# Designing a minibinder for a gamma-glutamylcyclotransferase family protein

This site on a gamma-glutamylcyclotransferase family protein from a Syntrophomonadaceae bacterium mixes leucine and phenylalanine side chains with arginines and aspartates. A binder faces the problem of covering oily surface without stranding the neighbouring charges away from water or a partner.

Target sequence: MGELVFVYGTLMREQGNHRRFFQGNPEVEFVDEGVVEGLGLYKVAAGYPGAVREKGAFTRGEVFRVSRRVLRSLDLLEDEGDLYIRRKTQVRLQSGAMVEAWVYLWNRKPDPKTRVSEHEQPWCSSSPTGKRIL

Starting binder, a helical protein of 72 residues: MDESFRELARAIRALKKNPRAFERNYEKYARFLSDEEIRYLRQRIREAIEKGDDEEIYRYAKLFLVVAFMRQ

The two are predicted to dock like this:
Amino acid sequence: MGELVFVYGTLMREQGNHRRFFQGNPEVEFVDEGVVEGLGLYKVAAGYPGAVREKGAFTRGEVFRVSRRVLRSLDLLEDEGDLYIRRKTQVRLQSGAMVEAWVYLWNRKPDPKTRVSEHEQPWCSSSPTGKRIL
Amino acid sequence: MDESFRELARAIRALKKNPRAFERNYEKYARFLSDEEIRYLRQRIREAIEKGDDEEIYRYAKLFLVVAFMRQ
Repeated sequence: MGELVFVYGTLMREQGNHRRFFQGNPEVEFVDEGVVEGLGLYKVAAGYPGAVREKGAFTRGEVFRVSRRVLRSLDLLEDEGDLYIRRKTQVRLQSGAMVEAWVYLWNRKPDPKTRVSEHEQPWCSSSPTGKRIL
Repeated sequence: MDESFRELARAIRALKKNPRAFERNYEKYARFLSDEEIRYLRQRIREAIEKGDDEEIYRYAKLFLVVAFMRQ
């Protein structure tokens, strides 16, 4: 039995932390693309985003099923309890199903100038020539 | 069971307090990463050291620790 996690940054397919932690990992299964309503997305650092609760916004991402071991490791990766807070939320899958999944919410006030507009989502790290981004 | 996870958490807490020490201690984690991953992550850490950006050192060094733990 696994845990559902909605990711919207470097853990998405073709992103650096997906390659490091998810790709080829038998404890991880891709479920679907999805959207969480009421989350605004921000470039909180040069190489990764953060989502915060924000009325009228949404955040596009991906849902994975992960073991509890993987989930605990993600808590350490994301500094859960300090930098991010892990919460359950409802995700509308591309399939149309609604599922409950864990999400890592940014635990700081973001700079409004770093907002990622909904039409520019899903987030993607910058790569000048398609070189691998870790 | 939970001991290896507690050791990882303890190591991450120590890393956060003194991220520059990672350069002295990374070897025990390196065998779980590819040569390309090592080169990339170490390059990112060196750049962060040059900028004096300890948070960035911590973030990339933490990737070493967590990747190593997950691939054991």

All structures and outcomes here come from computer prediction, and none is measured in an assay. Each candidate is made from the incumbent, the best design so far, and compared with it. Swaps are always in the binder, and target residues are marked as such.

## Isoleucine in place of Leu63 and Val66, tyrosine in place of Phe69

On helix 4, Leu63 and Val66 rest against target Phe21, while the Phe69 backbone hydrogen-bonds to target Arg69. The candidate comes out ahead in the prediction and becomes the incumbent.

Ile66 reaches target Leu76 and Leu77 as well as Phe21, Ile63 makes only glancing contacts, and Tyr69 keeps the backbone bond. The extra carbon at 66 may fill the hydrophobic patch better, though no swap can be credited separately.

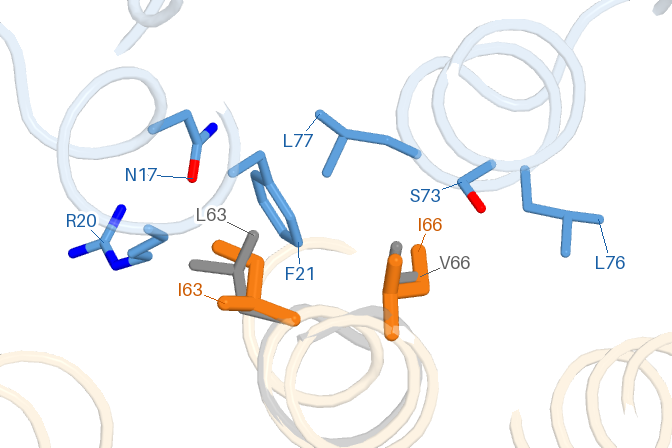
Isoleucine in place of Leu63 and Val66 near target Phe21, Leu76 and Leu77, with old side chains gray, new ones orange and target residues blue. In every panel, a dashed line is a polar contact in that particular model; the text follows the consensus of the predictions, so the two can differ.

## Valine in place of Phe5, phenylalanine in place of Ile63, methionine in place of Ile66

Phe5, on helix 1, lies against target Arg72 and Leu76. Ile63 grazes the area around target Phe21, and Ile66 covers the hydrophobic patch. This candidate scores far below the incumbent.

No reliable binding arrangement emerges, so there are no new contacts to interpret. Losing a ring at 5 while crowding helix 4 is one possible cause.

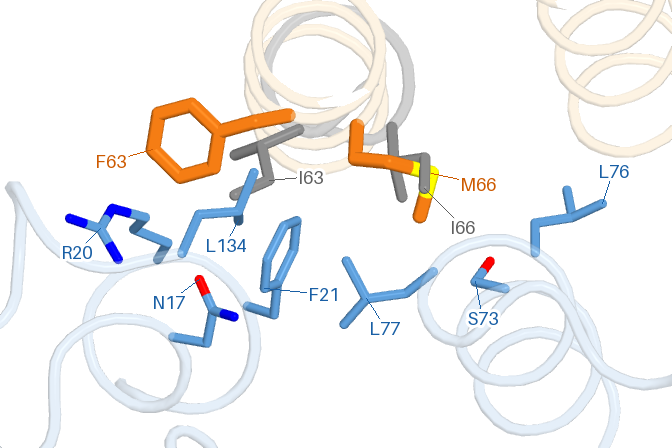
Phenylalanine in place of Ile63 and methionine in place of Ile66, with target Phe21, Leu76 and Leu77.

## Alanine in place of Val67

Val67, on helix 4, touches target Phe21. Predicted binding is essentially unchanged, and the incumbent stays. Alanine still reaches that ring, which suggests that valine's extra methyl groups add little.

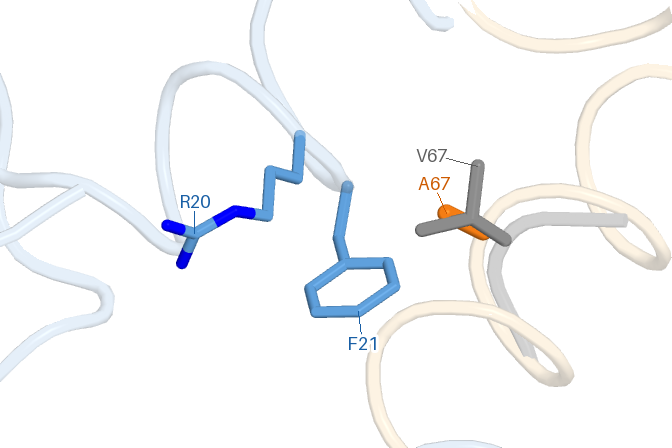
Alanine in place of Val67, beside target Arg20 and Phe21.

## Leucine in place of Ile49

Ile49 sits on helix 3 without lasting target contact. The prediction comes out level, so the swap is not kept. Leucine likewise stays clear of the target, probably explaining the tie.

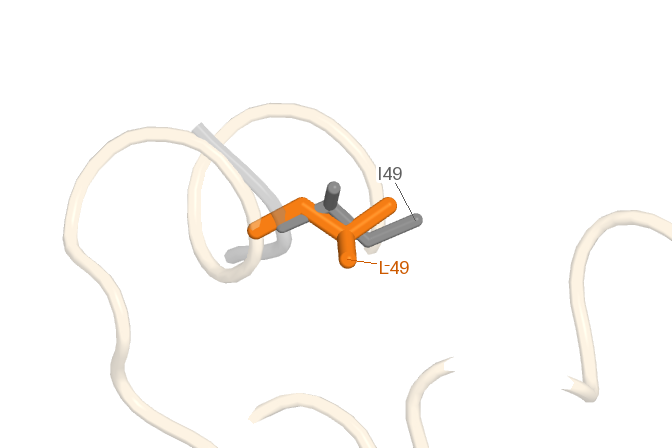
Leucine in place of Ile49, with no target residue near enough to draw.

## Proline in place of Arg31

Arg31, on helix 2, has no regular partner on the target. The candidate scores about the same and is set aside. Proline also finds no partner, and although it often disrupts helices, this position seems to tolerate it.

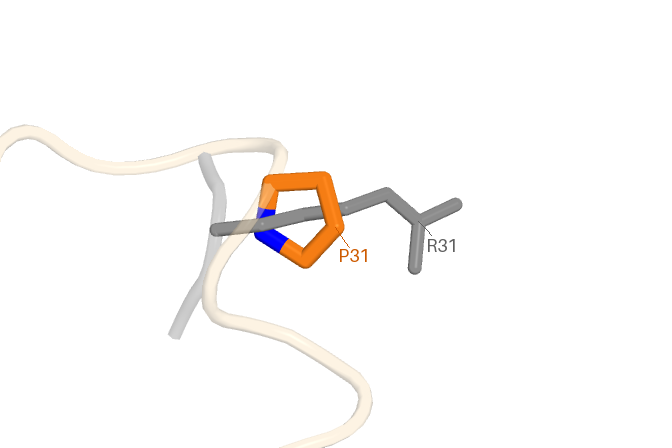
Proline in place of Arg31, with no target residue in range.

## Valine in place of Ile45, alanine in place of Val67, asparagine in place of Arg71

Ile45, on helix 3, has no persistent target contact, and Val67 meets target Phe21. Arg71, on helix 4, leans on target Arg20 and hydrogen-bonds to the backbone of target Arg19 and Arg20. The modelled interface improves, and all three swaps carry forward.

Ala67 sits against target Arg20 and Phe21, while Val45 and Asn71 do not engage the target. Lys62 gains a salt bridge to target Asp79. Since alanine alone is neutral, the gain presumably needs another swap, perhaps the removal of positive charge beside the target's arginines.

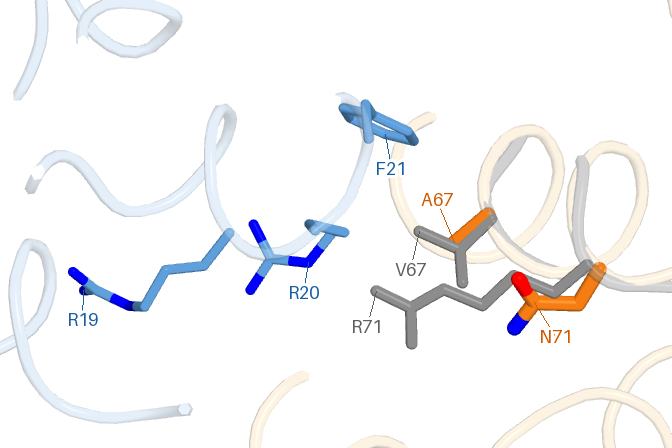
Alanine in place of Val67 and asparagine in place of Arg71, near target Arg19, Arg20 and Phe21.

## Arginine in place of Ala9, glutamine in place of Glu37 and Tyr58

Ala9 (helix 1) brushes target Leu76, Glu37 (helix 3) pairs with target Arg20, and Tyr58 (helix 4) hydrogen-bonds to target Asp79. These swaps are predicted to diminish binding sharply and are dropped.

Arg9 lies along target Leu76, but neither glutamine holds a contact, and the binder shifts. Losing polar anchors on separate helices may be responsible.

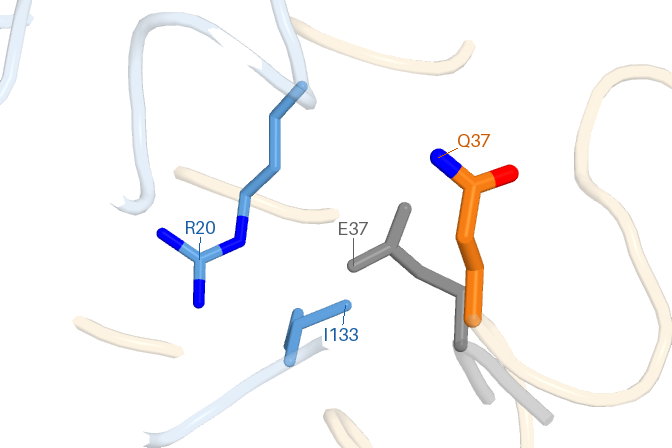
Glutamine in place of Glu37, with target Arg20 and Ile133.

## Lysine in place of Glu36, tryptophan in place of Tyr40, proline in place of Ile66

On helix 3, Glu36 skims target Arg132 and Tyr40 rests on it. Ile66 contacts target Phe21, Leu76 and Leu77. The candidate comes out far behind in the prediction and is discarded.

The binder cannot be placed with confidence. Proline is a plausible culprit, since it removes a backbone hydrogen bond within helix 4, but the other swaps may contribute.

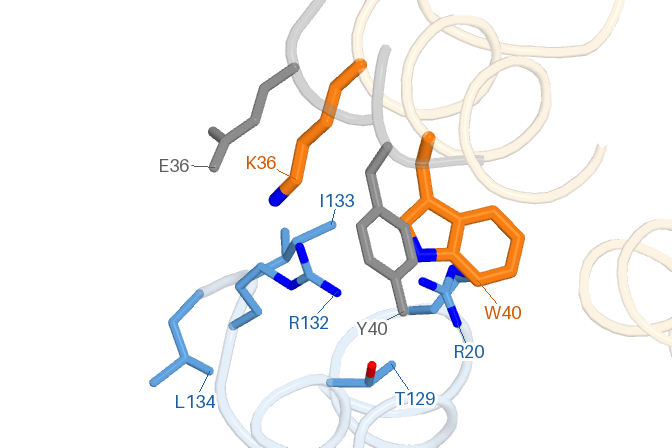
Lysine in place of Glu36 and tryptophan in place of Tyr40, overlaid on the incumbent's pose near target Arg132, Ile133 and Leu134.

## Tyrosine in place of Phe5, aspartate in place of Tyr40, histidine in place of Arg44

Phe5 covers target Arg72 and Leu76, Tyr40 meets target Arg132, and Arg44 on helix 3 has no settled contact. The modelled interface holds level, leaving the incumbent in place.

Tyr5 keeps the packing and hydrogen-bonds to the backbone of target Arg72, while His44 grazes target Arg20 and Leu134. Asp40 forms a salt bridge to target Arg20 as Glu37 loses its own, so gains and losses may cancel.

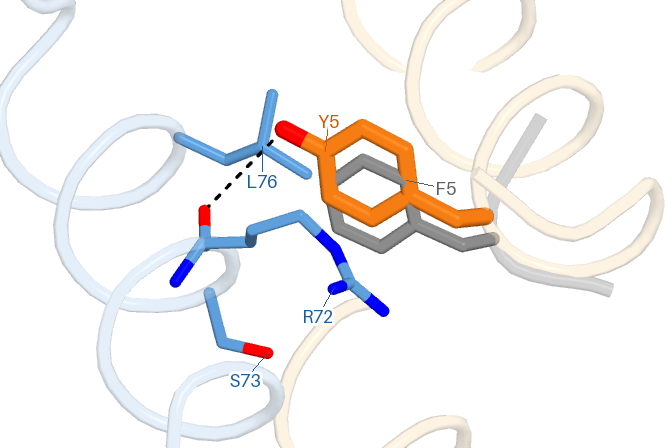
Tyrosine in place of Phe5, with target Arg72, Ser73 and Leu76.

## Tyrosine in place of Phe5

Here only the ring lying on target Arg72 and Leu76 changes. The prediction shows no real difference, and Phe5 stays. Tyrosine again preserves the packing and adds the backbone bond, which may merely repay the cost of taking its hydroxyl out of water.

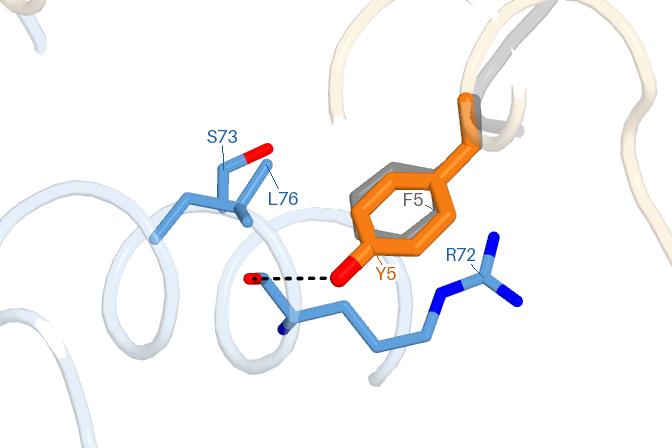
Tyrosine in place of Phe5, beside target Arg72 and Leu76.

## Tyrosine in place of Asp2, methionine in place of Arg59, histidine in place of Ile66

Asp2, in the opening loop, has no stable partner. Arg59, on helix 4, touches target Tyr48, and Ile66 occupies the hydrophobic patch. The combination is predicted to destabilize the complex greatly and is not kept.

Tyr2 stays free, and Met59 meets target Ala45 and Tyr48. His66 bonds to the backbone of target Ser73 but loses target Leu76, and the binder moves. A polar ring probably suits this oily spot poorly, though its effect is not isolated.

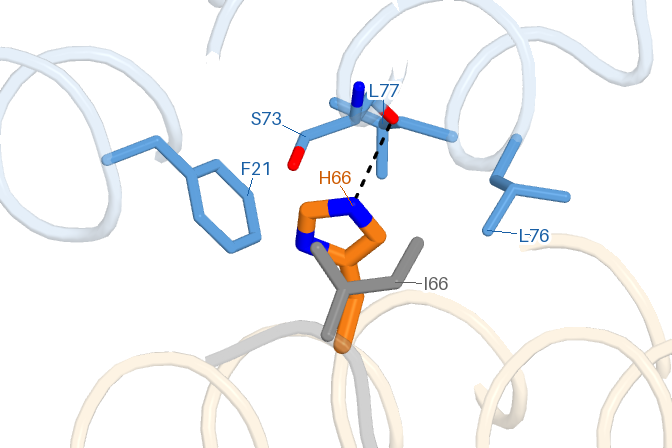
Histidine in place of Ile66, among target Phe21, Ser73, Leu76 and Leu77.

## Glutamate in place of Phe5, isoleucine in place of Glu36, arginine in place of Lys62

Phe5 lies on target Arg72 and Leu76, and Glu36 just reaches target Arg132. Lys62, on helix 4, presses against target Leu77, bonds to its backbone and pairs with target Asp79. The modelled interface deteriorates severely, so the incumbent stands.

Glu5 pairs with target Arg72 but leaves Leu76, Ile36 touches target Leu134, and Arg62 retains only the backbone bond. The new contacts apparently cannot replace the lost packing and the lysine's salt bridge.

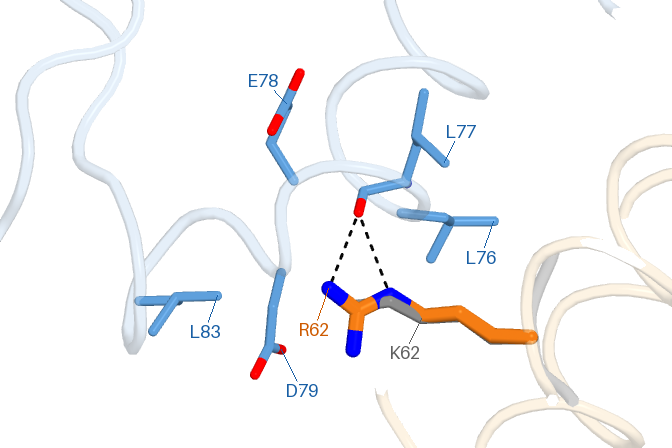
Arginine in place of Lys62, near target Leu77 and Asp79.

## Phenylalanine in place of Tyr40

Tyr40 rests on Arg132 in the target's C-terminal tail. Removing its hydroxyl is predicted to boost binding, and this candidate becomes the incumbent.

Phe40 spreads across target Arg132, Ile133 and Leu134. Glu47 pairs with target Lys131, and Arg44 bonds to the backbone of target Arg132 despite nearing that lysine's like charge. The less polar ring likely lets the tail settle along helix 3.

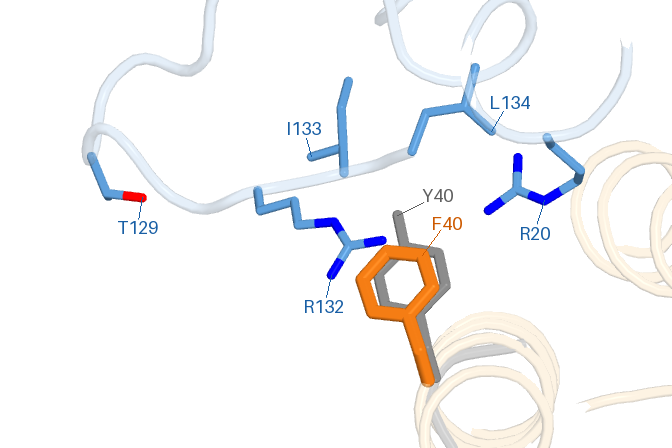
Phenylalanine in place of Tyr40, with target Arg132, Ile133 and Leu134.

## Tyrosine in place of Phe5, valine in place of Ile66, glycine in place of Ala68

Phe5 contacts target Arg72 and Leu76, Ile66 spans target Phe21, Leu76 and Leu77, and Ala68 on helix 4 has no lasting contact. The candidate scores below the incumbent and is dropped.

Tyr5 behaves as before, and Gly68 has no partner. Val66 touches target Phe21 and Ser73 but misses the leucines. As tyrosine alone is neutral in an earlier candidate, thinner packing at 66 or a helix loosened by glycine is the likelier cause.

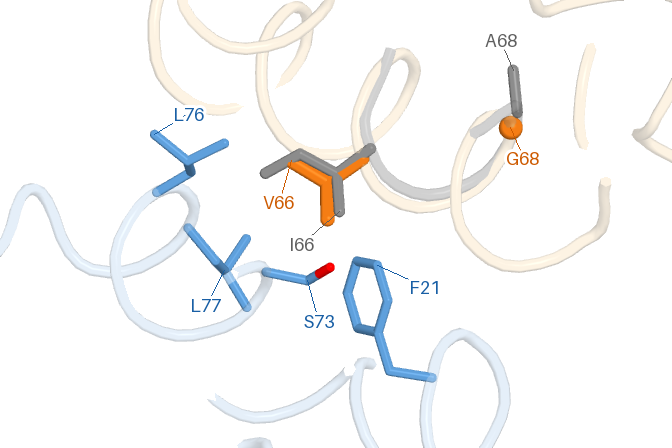
Valine in place of Ile66 and glycine in place of Ala68, with target Phe21, Ser73, Leu76 and Leu77.

## Glutamate in place of Leu41

Leu41, on helix 3, makes only light contact with target Arg20. The swap is predicted to diminish binding steeply, and leucine stays.

Glu41 gains a salt bridge to target Arg20, but Glu37 loses its own, and Phe40 slips off target Arg132. The glutamates may compete for one arginine, and the leucine may also support the binder's fold.

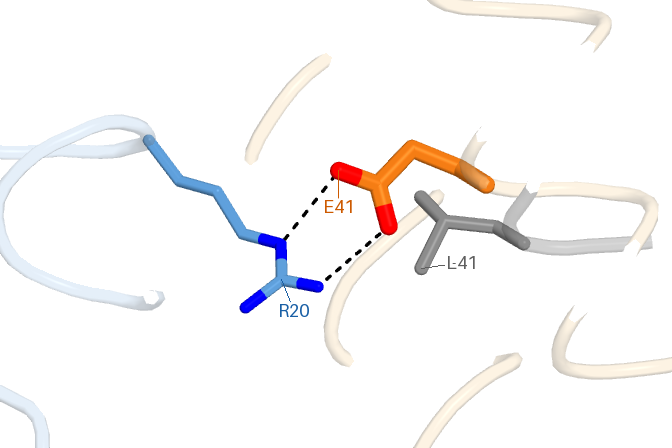
Glutamate in place of Leu41, beside target Arg20.

## Lysine in place of Phe5, phenylalanine in place of Tyr58, serine in place of Ala67

Phe5 sits on target Arg72 and Leu76, Tyr58 hydrogen-bonds to target Asp79, and Ala67 fits against target Arg20 and Phe21. In the prediction this candidate falls far behind, and it is not adopted.

Lys5 leaves target Leu76 and brings positive charge next to target Arg72. Phe58 cannot make the hydrogen bond, and Ser67 only brushes alanine's former partners. Any of these could contribute.

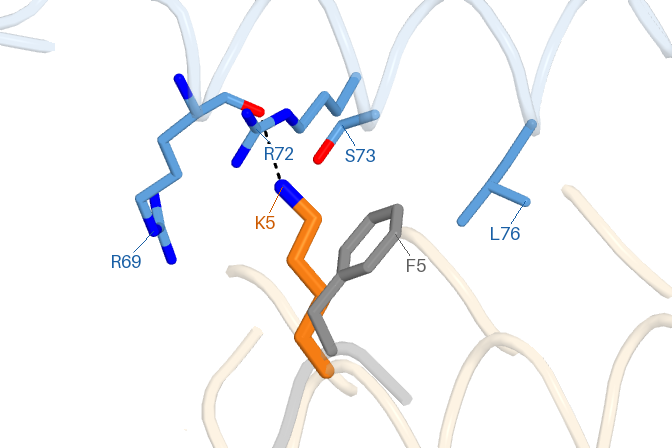
Lysine in place of Phe5, near target Arg69, Arg72 and Leu76.

## The final design

The best design overall is the candidate with phenylalanine in place of Tyr40, which also inherits Val45, Ile63, Ile66, Ala67, Tyr69 and Asn71. It scores far above the starting binder, and its interface is predicted with confidence.

Final sequence: MDESFRELARAIRALKKNPRAFERNYEKYARFLSDEEIRFLRQRVREAIEKGDDEEIYRYAKIFLIAAYMNQ

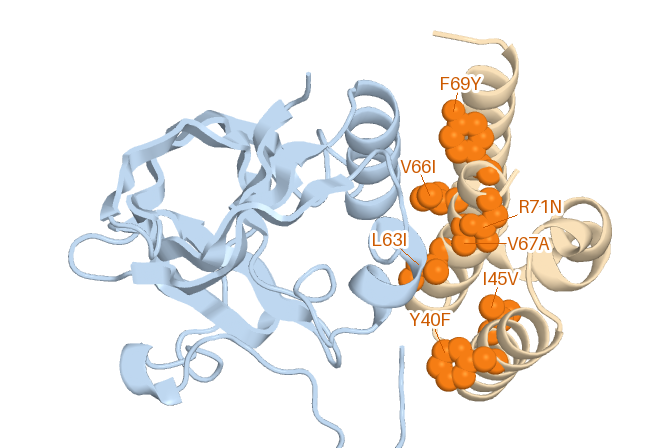
The final complex, with the target pale blue, the binder pale orange and side chains that differ from the start as orange spheres.

## What this target wants from a binder

The predictions favor nonpolar cover for target Phe21, Leu76 and Leu77. Helix 4 supplies Ile66, flanked by Ile63, Ala67 and Met70, while helix 1 adds Leu8, Ile12 and an aromatic ring at 5. Around this core, they favor keeping Tyr58, Lys62 and Lys16 facing target Asp79, and Glu37 facing target Arg20. Phenylalanine at 40, against the target's tail, is the only gain traced to a single swap.

Glutamate at 41 is the clearest thing to avoid. The predictions also disfavor a small or charged residue at 5, the tested replacements for Ile66, and loss of the polar contacts at 58 and 62, although that evidence comes from combined swaps. A new salt bridge or hydrogen bond does not by itself promise better predicted binding, especially when it displaces an existing contact.